Student: The target is a type II toxin-antitoxin system VapC family toxin from Treponema sp.

Target sequence: MQSIYLLDTNIVSEITKLKPEQKVLNRIYKARNISCISSVGFDEMLYGVKKLPSCKKKDDLFSFCVDFIQSNFEIVPFDLHASWIHSDIRQRLESKGKKAPLADSMIAATAIANNLVLVTRNTKDFDEIKEVSTLMVENWFE

Starting minibinder: MKSKKSDKNFKARLDLAIEIFAVIFDGDEEDYEELKELFKELTGEEIEDPRSMTYKEFMEIYERAQ

Structure prediction before any mutation:
Amino acid sequence: MQSIYLLDTNIVSEITKLKPEQKVLNRIYKARNISCISSVGFDEMLYGVKKLPSCKKKDDLFSFCVDFIQSNFEIVPFDLHASWIHSDIRQRLESKGKKAPLADSMIAATAIANNLVLVTRNTKDFDEIKEVSTLMVENWFE
Amino acid sequence: MKSKKSDKNFKARLDLAIEIFAVIFDGDEEDYEELKELFKELTGEEIEDPRSMTYKEFMEIYERAQ
């Protein structure tokens, strides 16, 4: 079965929270076989961990990224198809005097290129991208 | 649906990850006991102090028990 959902890092990182939101965990479990993660999102997650001071928590989070995430989810690349979509999104936003963080627009372009629904806690960060694209967004916290 | 083996193990791996990180991020004694109980259920092994183990160590023991 092909994936339906592209999970943003703030959805997947809920697994590592002290008091995780149960309904998000339940959705991750139920959608496990139809969910994937952007390589751009994975890059941001790894960078966030690598920036931490050396400590046990850093090492454990790194192991989670390498072992749990890579073992259980397909990592979808930012590819040529996404590049065409991304350049259109950037031009359209700029023509409206707007700008999105590069990582967010690349994640959105990846979702569109692969016919995926972006799942994120921060849906407002994607409102302007939605105005100029076919991006579909869900928030599993709501 | 994907492999039955993969589906079976995902729930266990997810639950284990959740409980491990509750302990890593300064959970209370209830969190420690929940991890000990889950780990014993999944692997048959007893943990004296879950705070002394790493995520990698937990998962390696789990995977060997499968």

Tutor: All structures and binding effects discussed here are computed predictions, not measurements.

Student: What does Phe21Val do to the binder?

Tutor: Phe21, in helix 1, rests against the target's Thr16, Asp60, Leu61 and Phe64. The mutation brings a large predicted loss. No reliable bound arrangement emerges, suggesting that valine cannot stand in for the ring on this patch.

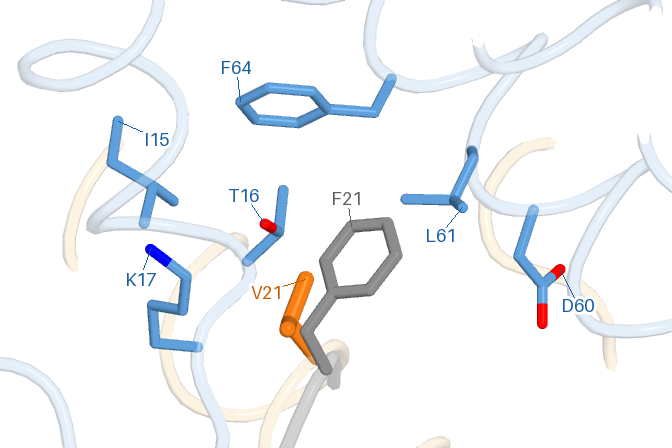
Phe21Val, with the old side chain gray, the new one orange and target residues, including Thr16, Leu61 and Phe64, blue. The close-ups each come from a single predicted structure, whose polar contacts are dashed; the text follows the consensus of the predictions, so the two can differ.

Student: And Asp7Ala + Ile18Met + Ala22Val?

Tutor: Along helix 1, Asp7 forms a salt bridge with target Arg32 and a hydrogen bond with target Asn33, Ile18 meets target Leu25, and Ala22 grazes target Leu18. This step is expected to hurt badly. The binder's placement becomes uncertain, and no single mutation can be blamed.

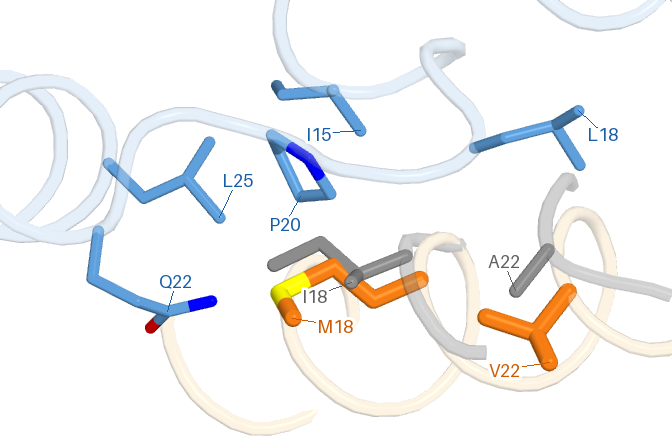
Ile18Met and Ala22Val beside target Leu18, Pro20 and Leu25.

Student: What about Lys4Arg + Ile18Val + Lys56Arg?

Tutor: The binder's Lys4 has no lasting contact, its Ile18 touches target Leu25, and its Lys56, in helix 3, brushes target Ser63. Together the mutations give a predicted gain and become the current lead. Val18 meets target Ile15 and Leu25, while Arg56 lies against target Ser63 and forms a salt bridge with target Asp67. Either the hydrophobic fit or the charge pairing could be responsible.

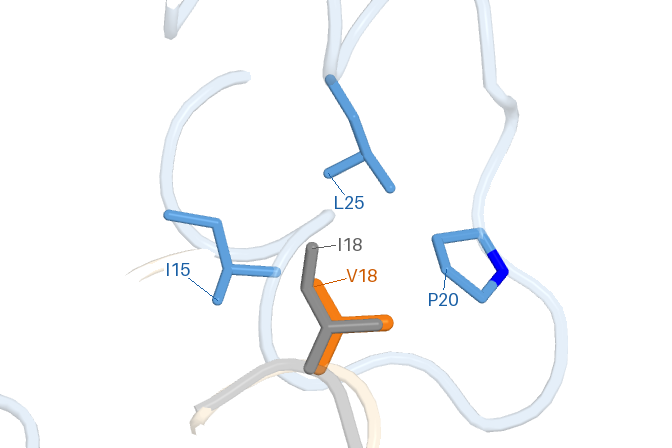
Ile18Val with target Ile15, Pro20 and Leu25.

Student: How does Phe10Arg + Ile24Leu fare on that lead?

Tutor: In helix 1, Phe10 nestles among target Tyr29, Arg32, Phe68, Asn72 and Phe73, and Ile24 touches target Lys57 and Asp60. The pair is predicted to be very harmful, leaving no dependable complex. Arginine may be unwelcome beside the target's positive Arg32, though its effect isn't isolated.

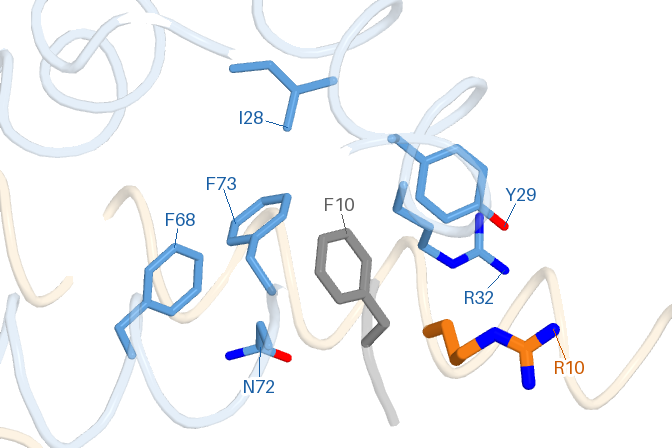
Phe10Arg with target Tyr29, Arg32, Phe68 and Phe73.

Student: And Phe25Met?

Tutor: Phe25, at the end of helix 1, contacts target Lys57 and Leu61. Methionine is expected to help, and joins the current lead. It keeps both partners and adds target Leu18, probably because a flexible hydrophobic chain reaches where a rigid ring cannot.

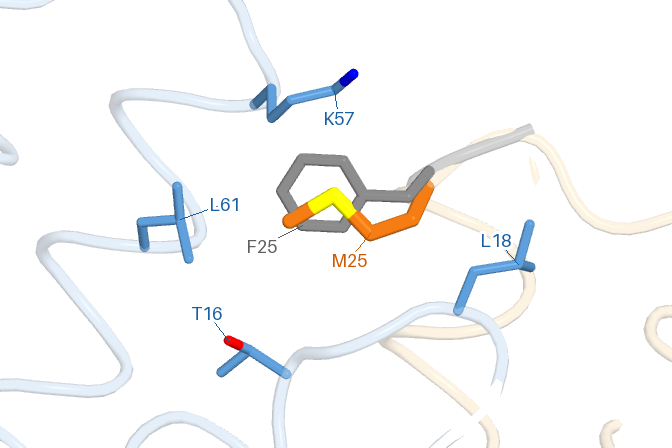
Phe25Met with target Leu18, Lys57 and Leu61.

Student: What happens with Asp7Ser + Lys11Leu + Ala17Gly?

Tutor: These helix 1 residues contact target Arg32, Tyr29 and Phe68, respectively. The predicted loss is large, with no trustworthy placement. Serine gives up the charge pairing and glycine may loosen the helix, but their shares are unknown.

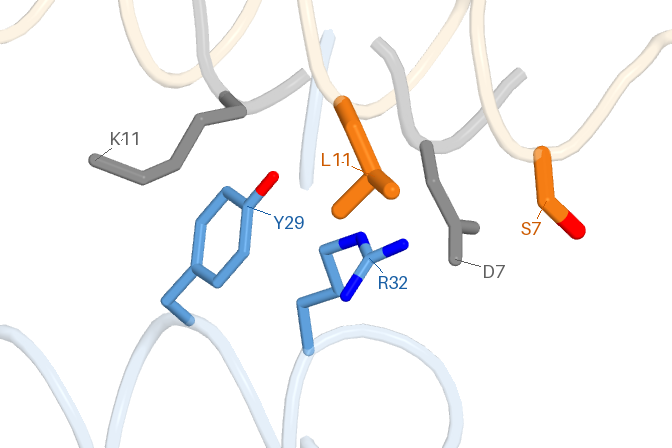
Asp7Ser and Lys11Leu with target Tyr29 and Arg32.

Student: And Asp7Asn by itself?

Tutor: Asp7 makes the salt bridge to target Arg32. The swap is predicted to be harmless but no improvement, so the current lead keeps aspartate. Asparagine still touches target Arg32 and hydrogen-bonds to it and neighboring Asn33, which may offset the missing charge.

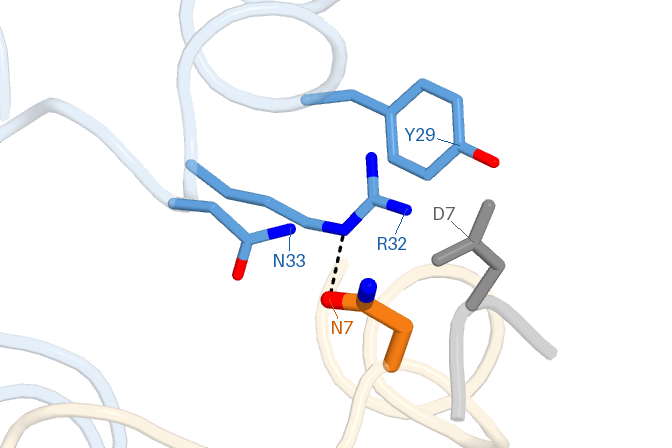
Asp7Asn with target Tyr29, Arg32 and Asn33.

Student: What does Phe10Val do?

Tutor: In the current lead, Phe10 touches target Tyr29, Arg32 and Asn72. Valine is expected to hurt. It retains the first two but misses the third, and binder Asp7 stops nestling against target Arg32. Valine is probably too short to span the site.

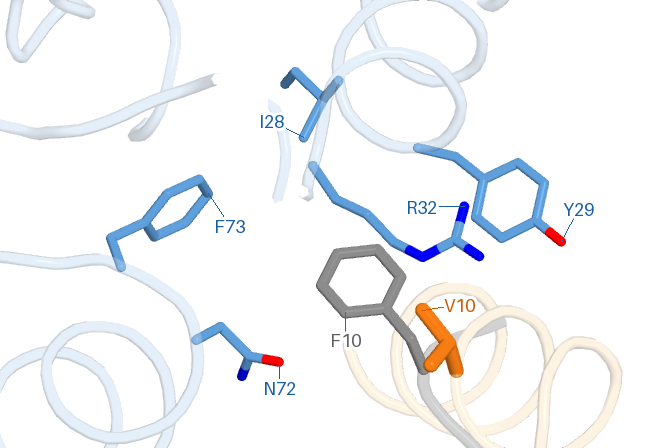
Phe10Val with target Tyr29, Arg32 and Asn72.

Student: How about Met1Phe + Leu14Ile + Phe21Met?

Tutor: Met1, at the binder's tip, has no stable partner. In helix 1, Leu14 contacts target Ile15 and Tyr29, and Phe21 covers target Thr16, Asp60, Leu61 and Phe64. A large loss is predicted. Ile14 loses target Ile15, Met21 loses target Asp60, and binder Met25 slips off target Leu61. Shape seems to matter beyond hydrophobicity alone.

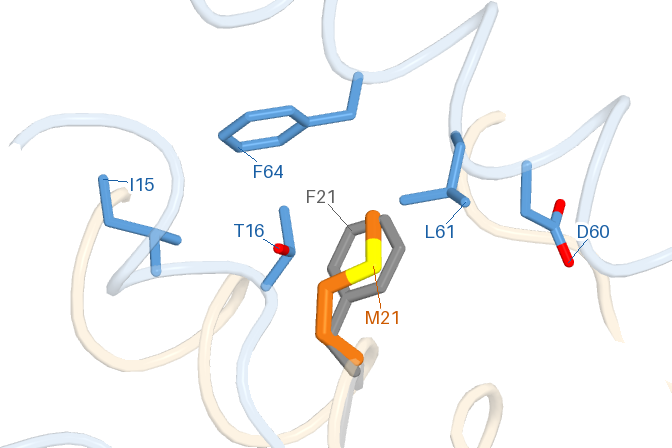
Phe21Met with target Thr16, Asp60, Leu61 and Phe64.

Student: And Ala17Ser + Ile24Thr?

Tutor: Ala17 sits against target Phe68, and Ile24 against target Lys57 and Asp60. This step is predicted to be helpful, and both mutations enter the current lead. Thr24 keeps its neighbors and adds a hydrogen bond to target Asp60, while Ser17 only skims the target. Binder Asp26 loses its salt bridge to target Lys57, and Asp7 its close fit against target Arg32. A hydroxyl suited to the charged patch may outweigh those costs, though neither mutation appears alone.

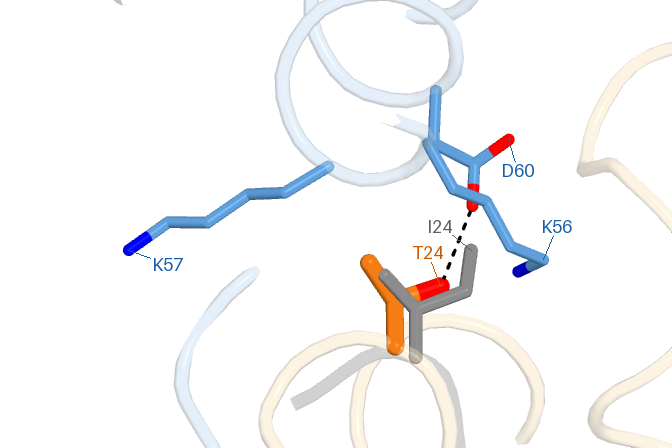
Ile24Thr with target Lys56, Lys57 and Asp60.

Student: What about Lys2Tyr + Phe10Tyr + Gly27Met?

Tutor: In the binder's loops, Lys2 has no regular contact and Gly27 grazes target Leu18. Phe10 meets target Tyr29, Arg32, Phe68 and Asn72. The combination is expected to hurt greatly and yields no convincing complex. Tyr10's hydroxyl might crowd its site, or the loop might need glycine.

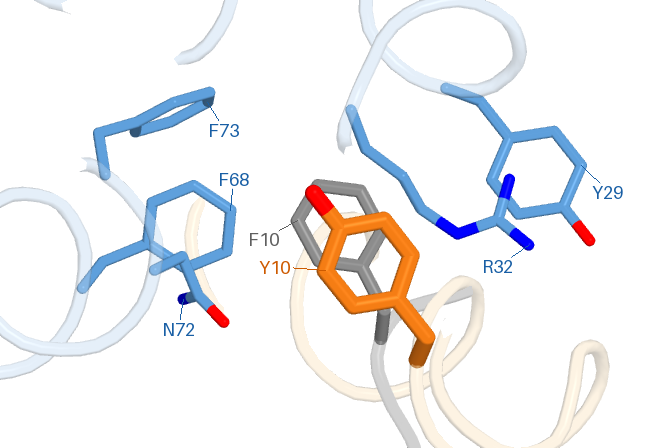
Phe10Tyr, overlaid on the earlier design's pose, with target Tyr29, Arg32 and Phe68.

Student: And Arg13Gln + Phe21Ile + Tyr55Asp?

Tutor: Arg13, in helix 1, leans on target Phe68, and Phe21 covers the patch around target Leu61. Tyr55, in helix 3, touches target Asp60, Ser63 and Phe64, with a backbone hydrogen bond to that aspartate. The result is a large predicted loss, with the binding position unresolved. Removing two rings and putting a negative charge near target Asp60 are plausible causes.

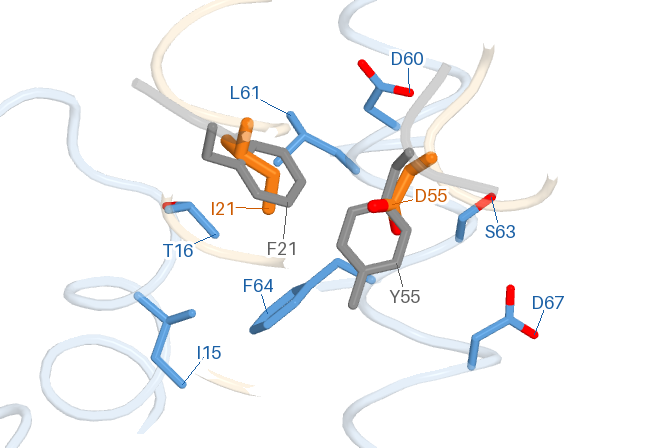
Tyr55Asp and Phe21Ile with target Asp60, Leu61, Ser63 and Phe64.

Student: How does Met25Asp + Asp31Ile do?

Tutor: Met25 lies against target Leu18, Lys57 and Leu61, while Asp31, in helix 2, brushes target Leu18. The pair is predicted to be harmful. Neither new residue holds a contact, binder Leu14 loses target Tyr29, and binder Thr24 loses target Lys57 and its hydrogen bond. Aspartate's charge likely suits the two leucines poorly.

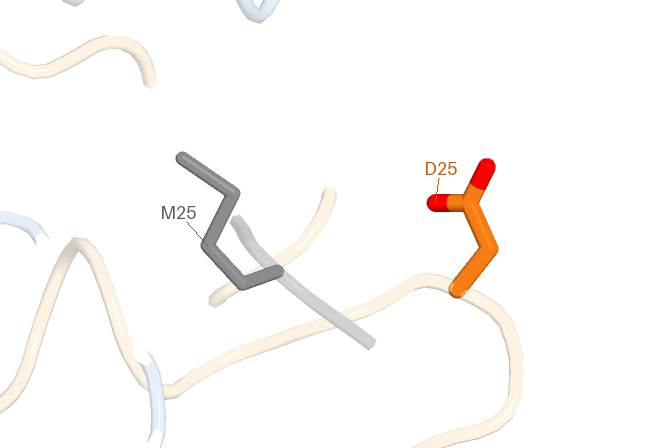
Met25Asp, with the old binder overlaid on the new pose.

Student: And Thr54Ser?

Tutor: This binder loop residue lightly touches target Lys56 and Asp60. The prediction is essentially unchanged, and the current lead stays. Serine makes the same faint contacts, so threonine's methyl group probably matters little.

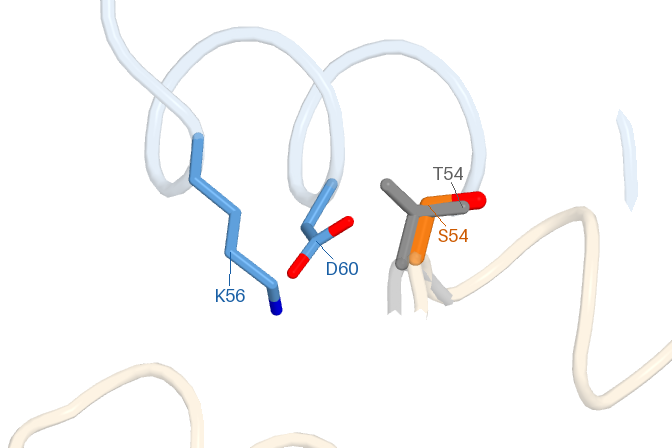
Thr54Ser with target Lys56 and Asp60.

Student: What does Gly27Ile do?

Tutor: Gly27, in the loop after helix 1, just reaches target Leu18. Isoleucine is expected to hurt severely. It finds no lasting partner, and binder Met25 loses target Leu18. Glycine may permit a turn that positions the methionine and that larger residues disturb.

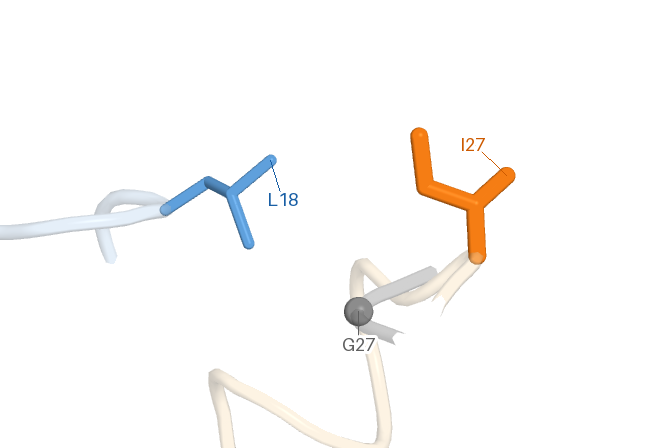
Gly27Ile with target Leu18.

Student: And Lys2Asn + Phe21Gly + Tyr55His?

Tutor: Binder Lys2 lacks a stable contact, Phe21 meets target Thr16, Asp60, Leu61 and Phe64, and Tyr55 meets target Asp60, Ser63 and Phe64. This step is a predicted loss. Gly21 merely grazes target Thr16, and His55 gains a hydrogen bond to target Ser63 but loses target Phe64. Reduced aromatic packing is a likely cause. Binder Ser17 and Met25 pick up target Phe64 and Thr16, respectively, perhaps explaining why the loss is milder than with Phe21Val.

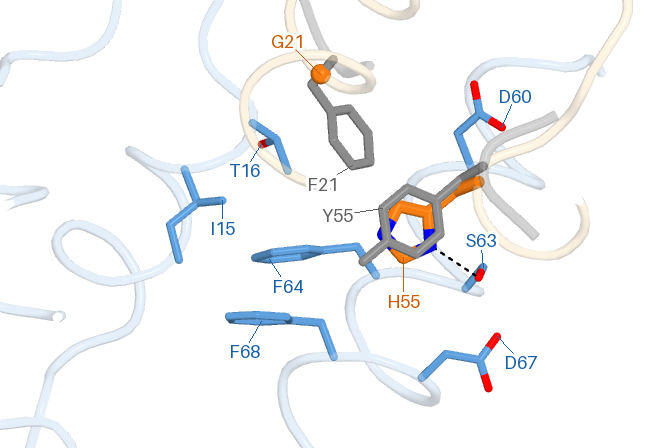
Tyr55His and Phe21Gly with target Thr16, Asp60, Ser63 and Phe64.

Student: Which design comes out best overall?

Tutor: The one carrying Lys4Arg + Ala17Ser + Ile18Val + Ile24Thr + Phe25Met + Lys56Arg, a large predicted gain over the start, with a confidently modelled interface.

Final sequence: MKSRKSDKNFKARLDLSVEIFAVTMDGDEEDYEELKELFKELTGEEIEDPRSMTYREFMEIYERAQ

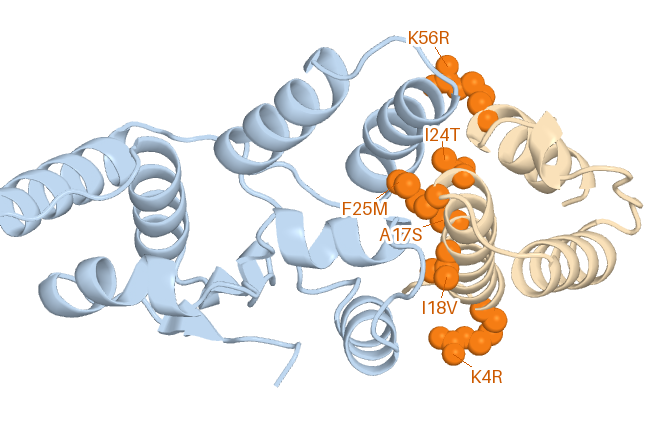
The final complex, with the target pale blue, the binder pale orange and side chains that differ from the start as orange spheres.

Student: So what does this target want from a binder?

Tutor: The predictions favor a hydrophobic face on helix 1: phenylalanine at binder position 10 against target Tyr29 and Phe68, another at 21 against target Leu61 and Phe64, and flexible methionine at 25. Leu14 and Val18 fill the stretch between the rings, and Tyr55 adds a ring from helix 3. Polar partners also appear favored, Thr24 for target Asp60 and Arg56 for target Asp67, although evidence for these last five binder positions comes only from combined mutations.

Asparagine at 7 and serine at 54 look tolerated. The predictions argue against replacing either phenylalanine or putting bulk at Gly27 and, less certainly, against placing charges at binder positions 10, 25 or 55.